# A nanobody interface with a Por secretion sorting domain

The target is the Por secretion system C-terminal sorting domain from Raineya orbicola.

Target sequence: MYNPVLENWAVERVYPNPAQNKANIDLVALFDENYTIKLFNLQGIEMYEQKGSINKGFNQIEVQFGNNLPKGTYLLLLTTPSQMYQHKLIVQ

Starting nanobody, numbered sequentially like the target: EVQLVESGGGLVQAGGSLRLSCAASGSISGIALMGWYRQAPGKQRVVVASIQNSGKTDYSNSVKGRFTISRDNAKNTVYLQMNSLKPEDTAVYYCWLVTLDARAYWGQGTQVTVSS

Predicted starting complex, target first:
């Protein structure tokens, strides 16, 4: 039905997946926004948070979750005031 | 498949209150986050409020202190209590949720119109 996605920015890829201590998000944006990235474990607990800026044009965001995350499957959630993007991230 | 059923929108005078509800049904593998966006005519959709499974909430600055998001985890239902409504709150309000297996679902939206 109606899905209000991708009005300002679009994610092109998230890599590597599986990841060890970091991952990159490539995206293209029409205008500047501030972002929040969260990782949730399978119990729905927020395990990591990172904030930063999206600039008009091409962006490569390095998600530096480090070696302290337990290995497993995570929900990666990228949000800005205008939109959100979800992705399954495997940490090994 | 998950379905979202919204209710509670309508016409209200400035200063008034409305309560939006959104119930999720179907095969739900676990919910990380539920919330609301709104979109006013001719404008970009913007976040209003969200609530995590843990109960942690987040609000846009434009609604803090006036709107309260809550959820009933047993019913997979999210509520938005909107107090002290202003004409600039006029918009279509969309309920949404994100599952732990990284799927997103959206309602069809409900119109809220605040007259001065």
């Amino acid at each position: 039905m109606y899905n209000p996605v991708l009005e300002n920015w679009a994610v092109e890829r998230v890599y590597p997946n599986p990841a060890q201590n970091k991952a990159n998000i490539d995206l293209v944006a029409l205008f500047d926004e501030n972002y929040t990235i969260k990782l949730f474990n399978l119990q729905g607990i927020e395990m990591y948070e990172q904030k930063g800026s999206i600039n008009k044009g091409f962006n490569q965001i390095e998600v530096q979750f480090g070696n302290n995350l337990p290995k497993g499957t995570y929900l990666l959630l990228l949000t800005t005031p205008s939109q959100m993007y979800q992705h399954k991230l495997i940490v090994q | 498949e998950v379905q979202l059923v919204e209710s509670g929108g309508g016409l209200v005078q400035a200063g008034g209150s409305l309560r939006l509800s959104c119930a999720a049904s179907g095969s739900i593998s676990g919910i990380a986050l539920m919330g609301w966006y709104r979109q006013a005519p001719g404008k970009q959709r913007v976040v209003v409020a969200s609530i995590q499974n843990s109960g942690k909430t987040d609000y846009s600055n434009s609604v803090k202190g006036r709107f309260t998001i809550s959820r009933d985890n047993a019913k997979n239902t999210v509520y938005l209590q909107m107090n002290s409504l202003k004409p600039e709150d006029t918009a279509v309000y969309y309920c949404w949720l994100v599952t732990l297996d990284a799927r997103a679902y959206w309602g069809q939206g409900t119109q809220v119109t605040v007259s001065s």

All structures and outcomes here are model predictions, and experiments might show something different.

## CDR2 near the target's Phe40 and Glu46

The first variant puts isoleucine in place of the binder's Gln52, and predicted binding weakens relative to the starting design, our initial reference. Glutamine lies against the target's Phe40 and hydrogen-bonds to its Glu46. Isoleucine keeps the ring contact but cannot make the bond, which suggests that this site rewards a polar tip.

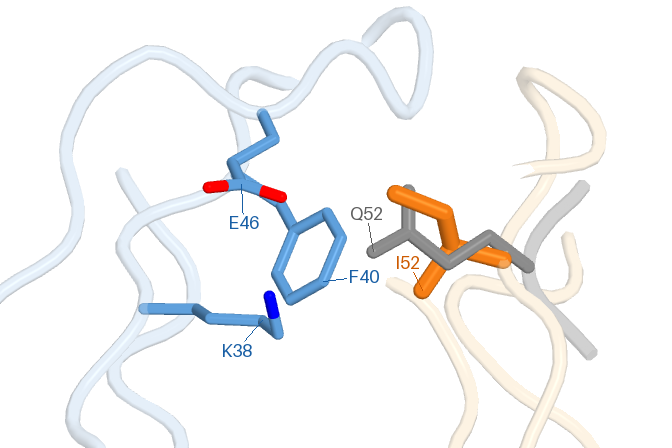
Isoleucine in place of Gln52 near Lys38, Phe40 and Glu46, with the old side chain gray, the new one orange and target residues blue. Throughout, dashed lines are the polar contacts of just the one model drawn; the text counts only contacts that most of the models share.

Next come glutamate in place of Gln52 and glutamate in place of Asp101, with a large predicted loss of affinity. Asp101 only grazes the target's Lys88 in the reference. The variant cannot be placed reliably on the target, so there are no new contacts to tell us which replacement is responsible.

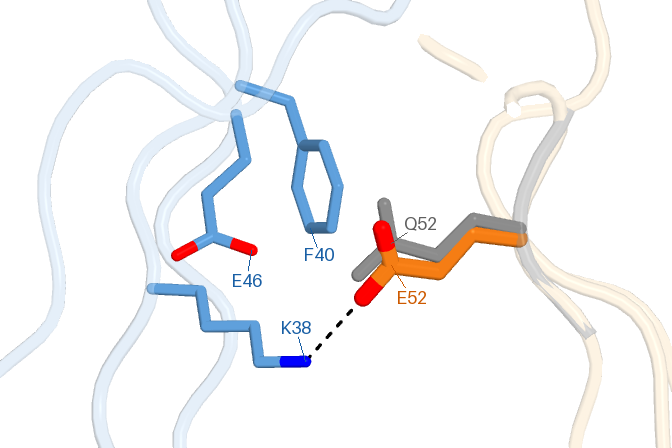
Glutamate in place of Gln52, with the target's Lys38, Phe40 and Glu46.

## CDR3 and the surface from Leu42 to Lys88

Leucine in place of Trp96, together with histidine in place of Ala102, is computed to be detrimental. Leucine still meets the target's Met84, as tryptophan does. Alanine fits against the target's Gln86, His87 and Lys88, whereas histidine touches Leu75 and Lys88. The larger ring may fit less well, though the smaller side chain at 96 could also contribute.

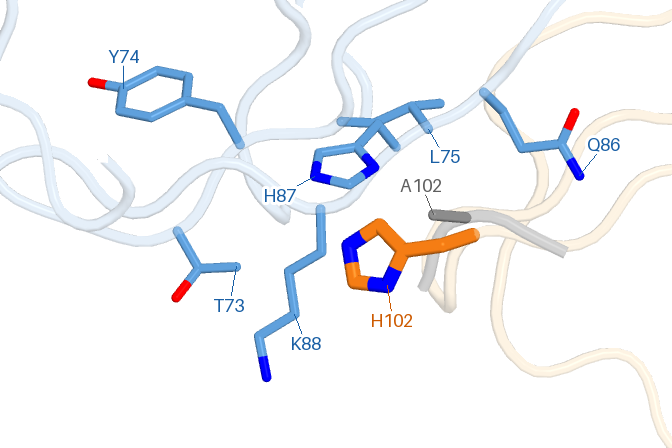
Histidine in place of Ala102, beside the target's Leu75, Gln86, His87 and Lys88.

With methionine in place of Leu100 and serine in place of Ala102, the nanobody is expected to associate far less readily. Methionine extends leucine's contact with the target's Gly44 to Phe40, Leu42 and Leu75. Serine trades alanine's packing for a backbone hydrogen bond involving the target's Gln86. Notice that touching more residues need not mean a better fit.

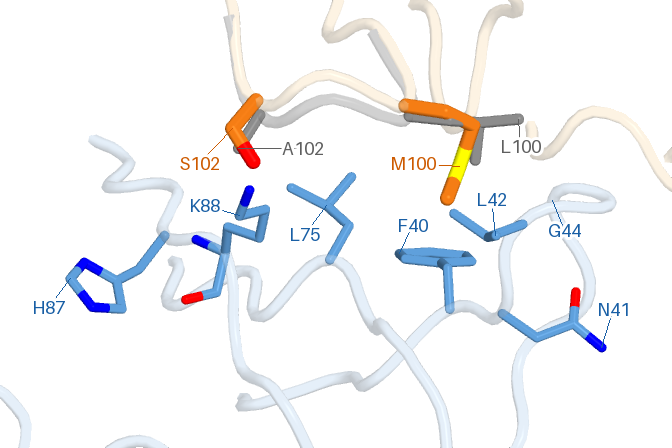
Methionine in place of Leu100 and serine in place of Ala102, with the target's Phe40, Leu42, Gly44, Leu75 and Lys88.

Judged against the reference, valine in place of Leu100 improves predicted binding. The contact moves from the target's Gly44 to Leu42, a good hydrophobic partner. Elsewhere, the binder's Ala32 reaches the target's Phe40 and its Asn53 hydrogen-bonds to the backbone of Gln43, although Val98 leaves the target's Gln86. The shorter side chain may let neighboring loops settle closer. This variant becomes the reference.

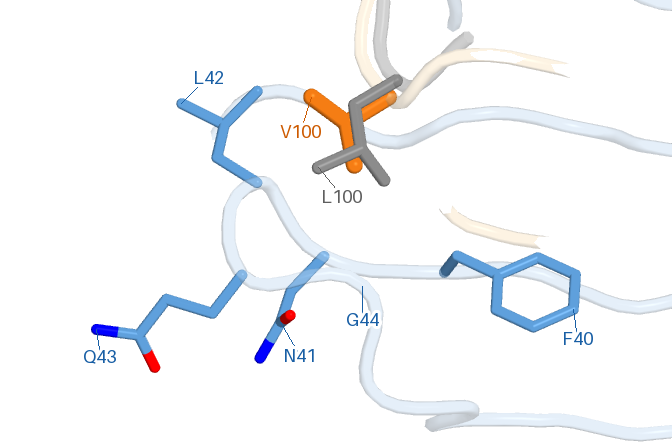
Valine in place of Leu100, beside the target's Leu42, Gln43 and Gly44.

For isoleucine in place of Val98 and valine in place of Thr99, the prediction is a loss of affinity. Isoleucine keeps valine's contacts with the target's Leu75 and Leu77 but loses Met84, while position 99 skims Leu75 either way. The extra carbon at 98 may sit awkwardly, but its effect is not isolated.

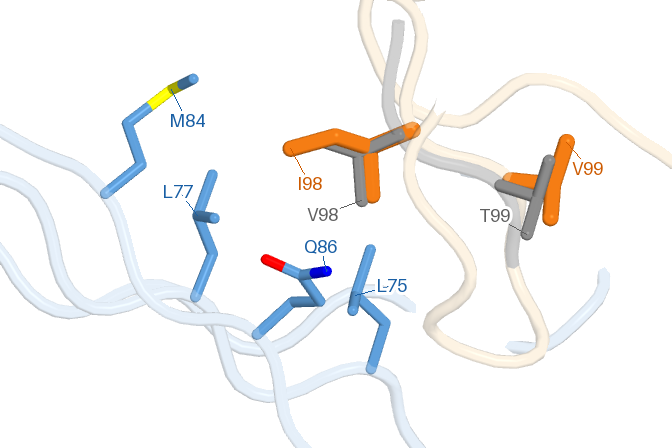
Isoleucine in place of Val98 and valine in place of Thr99, near the target's Leu75, Leu77, Met84 and Gln86.

## The three loops around the target's Phe40 and Gly44

Glycine in place of Ala32 and alanine in place of Val100 are predicted to be strongly detrimental. In the reference, these positions cover the target's Phe40 and Leu42, respectively. No dependable binding geometry emerges for the variant, plausibly because both replacements remove hydrophobic surface.

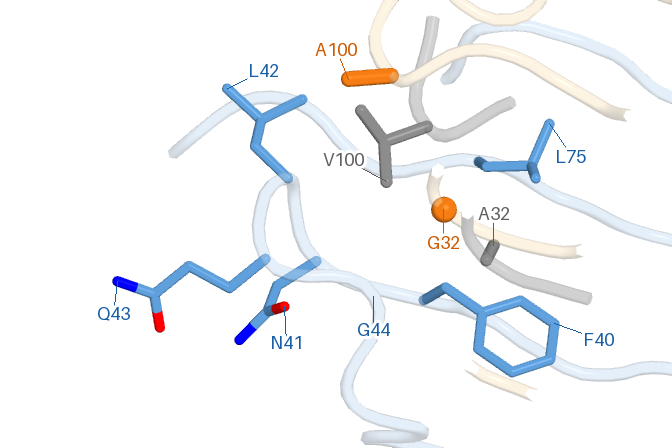
Glycine in place of Ala32 and alanine in place of Val100, with the target's Phe40 and Leu42.

A variant with serine in place of Asn53 and leucine in place of Val100 is expected to associate less readily. The hydrogen bond from position 53 shifts from the target's Gln43 backbone to that of Gly44, and leucine touches both Leu42 and Gly44. The result agrees with the earlier preference for valine, though serine may share the cost.

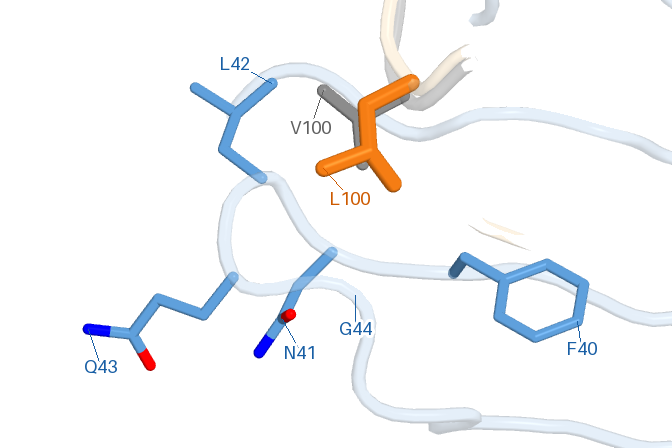
Leucine in place of Val100, near the target's Leu42 and Gly44.

## CDR2 and the charged patch at Lys38

Compared with the reference, methionine in place of Lys56 and glutamine in place of Thr99 diminish predicted binding. Lysine forms salt bridges with the target's Glu46 and Glu49, despite lying near the positive Lys38. Neutral methionine only brushes Glu46, and position 99 remains marginal. The lost charge pairs are the likeliest explanation.

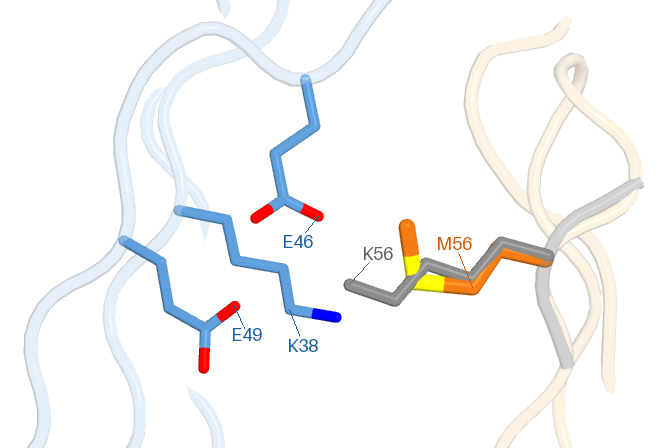
Methionine in place of Lys56, with the target's Lys38, Glu46 and Glu49.

Tyrosine in place of Asn53 and glutamate in place of Asp58 bring a predicted gain of affinity. Tyrosine gives up the bond to the target's Gln43 backbone but still rests on Gly44. Aspartate has no stable partner, whereas glutamate, one carbon longer, forms a salt bridge with the target's Lys38. Added reach is a plausible benefit, though the two replacements cannot be separated. Both enter the reference.

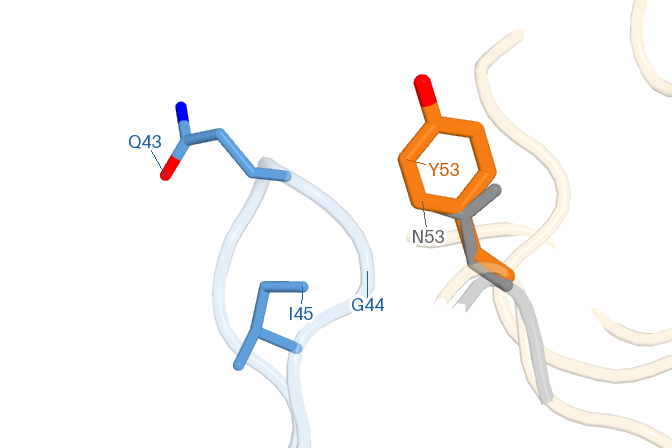
Tyrosine in place of Asn53, beside the target's Gln43, Gly44 and Ile45.

The computed verdict on tryptophan in place of Gln52, with threonine in place of Arg103, is strongly unfavorable. Gln52 contacts the target's Phe40 and Glu46, while Arg103 hardly meets its Gln86. The variant's position on the target is uncertain, so crowding by tryptophan is only a guess.

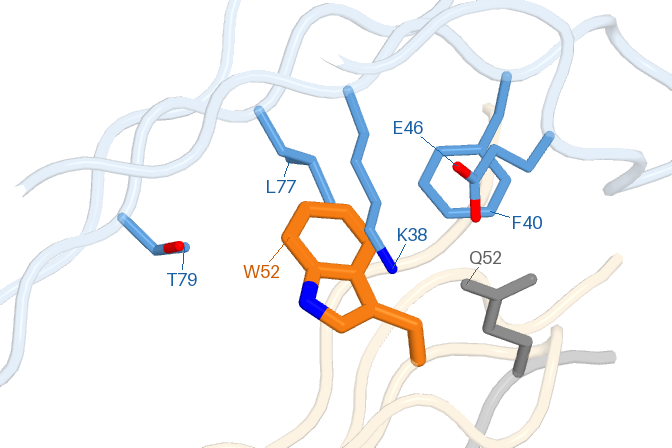
Tryptophan in place of Gln52, near the target's Lys38, Phe40, Glu46 and Leu77.

With asparagine in place of Glu58 and leucine in place of Val100, modelled association is far poorer. Neutral asparagine loses the salt bridge to the target's Lys38, and leucine makes only glancing contacts around Leu42. The binder's Ala32 and Val47 also stop packing against the target's Phe40 and Pro81, suggesting a wider loosening.

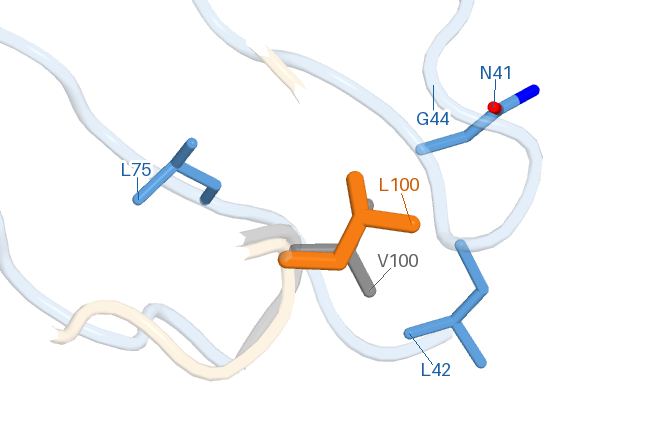
Leucine in place of Val100, with the target's Asn41, Leu42, Gly44 and Leu75.

## CDR1 and CDR2 over the target's Phe40 and Leu77

Against the reference, isoleucine in place of Leu33 and glutamate in place of Gln52 improve predicted binding. Leucine merely grazes the target's Leu77, whereas isoleucine fits against both Leu77 and Phe40. Glutamate keeps the Phe40 contact and exchanges the hydrogen bond to Glu46 for a salt bridge to Lys38, despite Glu46's nearby negative charge. Recall that Glu52 fared badly alongside Glu101 in the starting design, so its value may depend on context. This variant becomes the reference.

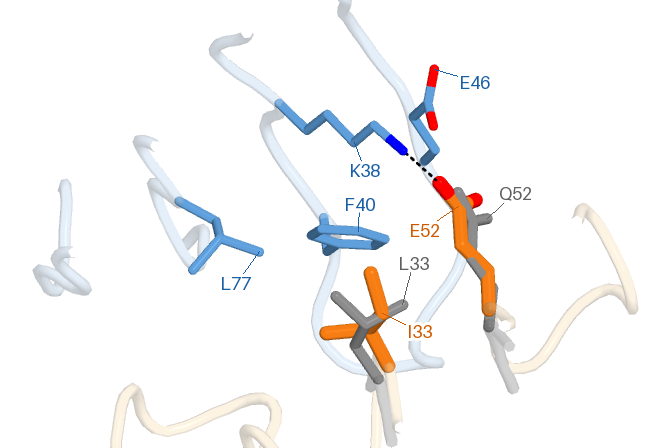
Isoleucine in place of Leu33 and glutamate in place of Gln52, with the target's Lys38, Phe40, Glu46 and Leu77.

For methionine in place of Glu52 and leucine in place of Val100, the predicted outcome is a large loss of affinity. Methionine touches the target's Lys38, Phe40 and Glu46 but cannot form a salt bridge. Leucine again spans the target's Leu42 and Gly44, while the binder's Tyr53 loses Gly44 and its Ile33 loses Phe40. Both replacements could contribute.

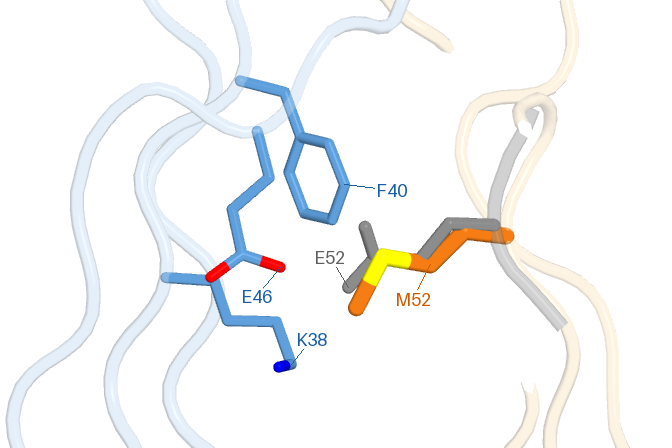
Methionine in place of Glu52, beside the target's Lys38, Phe40 and Glu46.

Serine in place of Ala32 and threonine in place of Ile33 are computed to be detrimental. Serine retains contact with the target's Phe40, but threonine scarcely reaches Phe40 or Leu77. Small hydroxyl-bearing side chains probably cover this hydrophobic patch less well.

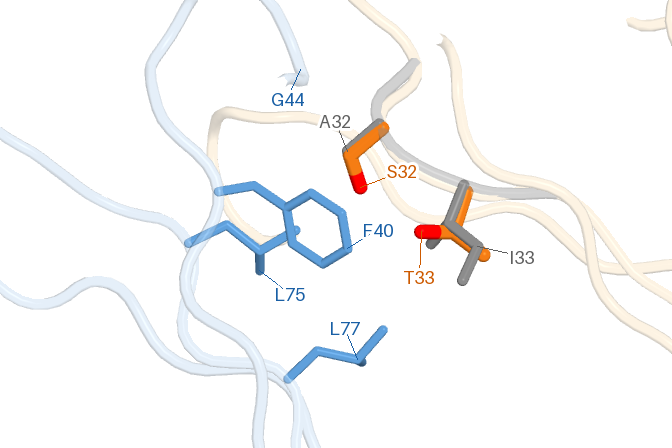
Serine in place of Ala32 and threonine in place of Ile33, near the target's Phe40 and Leu77.

## The target's strands from Lys38 to Lys88

With phenylalanine in place of Glu52 and threonine in place of Ala102, the nanobody is expected to associate much less readily. The first replacement removes a charge partner for the target's Lys38, and the second enlarges a side chain lying against His87 and Lys88. The modelled complex is too uncertain to show which matters more.

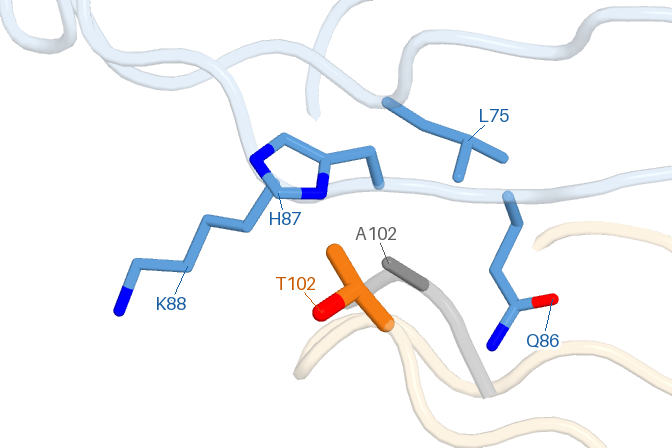
Threonine in place of Ala102, with the target's Gln86, His87 and Lys88.

Relative to the reference, alanine in place of Val98 and tyrosine in place of Ala104 weaken predicted binding. Valine sits against the target's Leu75 and Gln86, whereas alanine only skims Leu75 and Leu77. Tyrosine turns a faint contact with Gln86 into packing against Met84 and Gln86, but this apparently does not make up for the smaller side chain at 98.

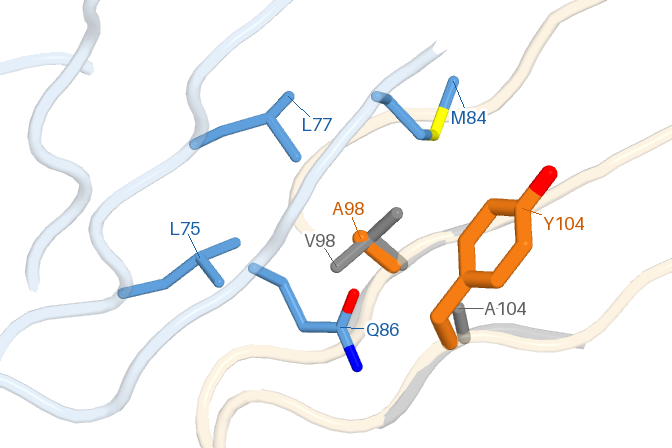
Alanine in place of Val98 and tyrosine in place of Ala104, near the target's Leu75, Leu77, Met84 and Gln86.

Phenylalanine in place of Glu52, now with tryptophan in place of Thr99, gives a large predicted drop in affinity. The ring at 52 touches the target's Lys38 and Phe40 without a salt bridge, and even tryptophan at 99 only brushes Leu75. The binder's Ala32 and Ile33 lose Phe40 and Leu77, respectively, so the added bulk may disturb CDR1.

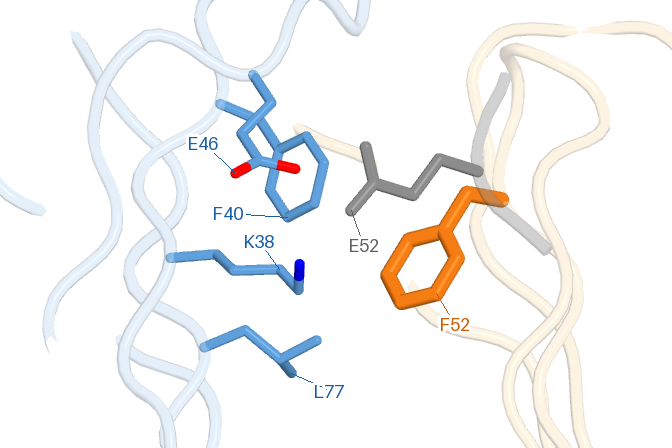
Phenylalanine in place of Glu52, with the target's Lys38, Phe40, Glu46 and Leu77.

Tryptophan in place of Ile33 is computed to be detrimental. It keeps the target's Leu77 and reaches Met84 but abandons Phe40, while the binder's Tyr37 loses the target's Gln83 and Met84. The large ring seems to displace existing contacts as it makes its own.

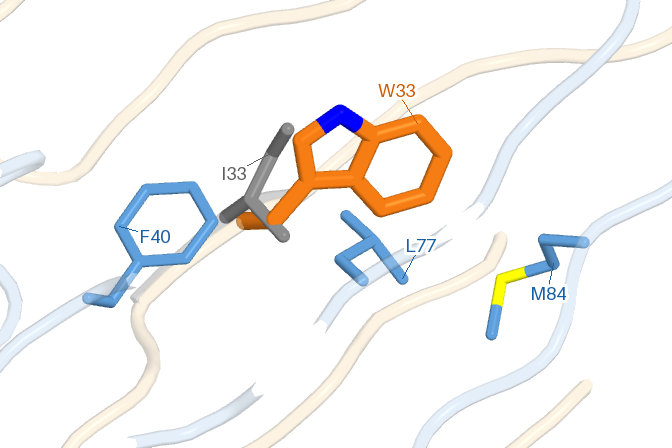
Tryptophan in place of Ile33, beside the target's Phe40, Leu77 and Met84.

## The interface as a whole

The best design overall carries Ile33, Glu52, Tyr53, Glu58 and Val100. It is predicted to bind far better than the starting nanobody, with a confidently modelled interface.

Final sequence: EVQLVESGGGLVQAGGSLRLSCAASGSISGIAIMGWYRQAPGKQRVVVASIEYSGKTEYSNSVKGRFTISRDNAKNTVYLQMNSLKPEDTAVYYCWLVTVDARAYWGQGTQVTVSS

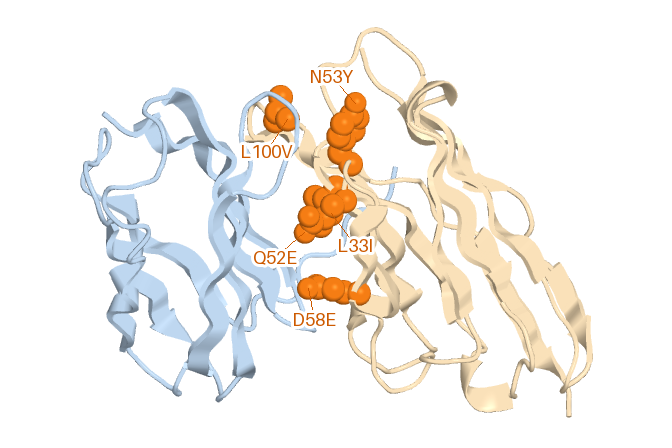
The final complex, with the target pale blue, the binder pale orange and side chains that differ from the start as orange spheres.

The predictions favor compact hydrophobic side chains on this target's nonpolar surface: Ala32 and Ile33 over its Phe40 and Leu77, Val98 at its Leu75, Val100 at its Leu42, and Ala102 against its His87 and Lys88. The preferences for valine over leucine at 100 and isoleucine over tryptophan at 33 are the clearest, because single replacements isolate them.

At the charged patch, they favor complementary charges, with Glu52 and Glu58 facing the target's Lys38, and Lys56 facing its Glu46 and Glu49. Nearby, Tyr53 covers the target's Gly44 and Ile45. The binder's Tyr37, Trp96 and Trp106 gather around the target's Met84, while Val47 makes a backbone hydrogen bond with its Pro81.

The predictions argue against hydrophobic replacements at 52, removing the charges at 56 or 58, and enlarging 102, although most of that evidence comes from paired replacements. At 33, 98 and 100, they favor a closely fitting branched side chain and discourage going either larger or smaller.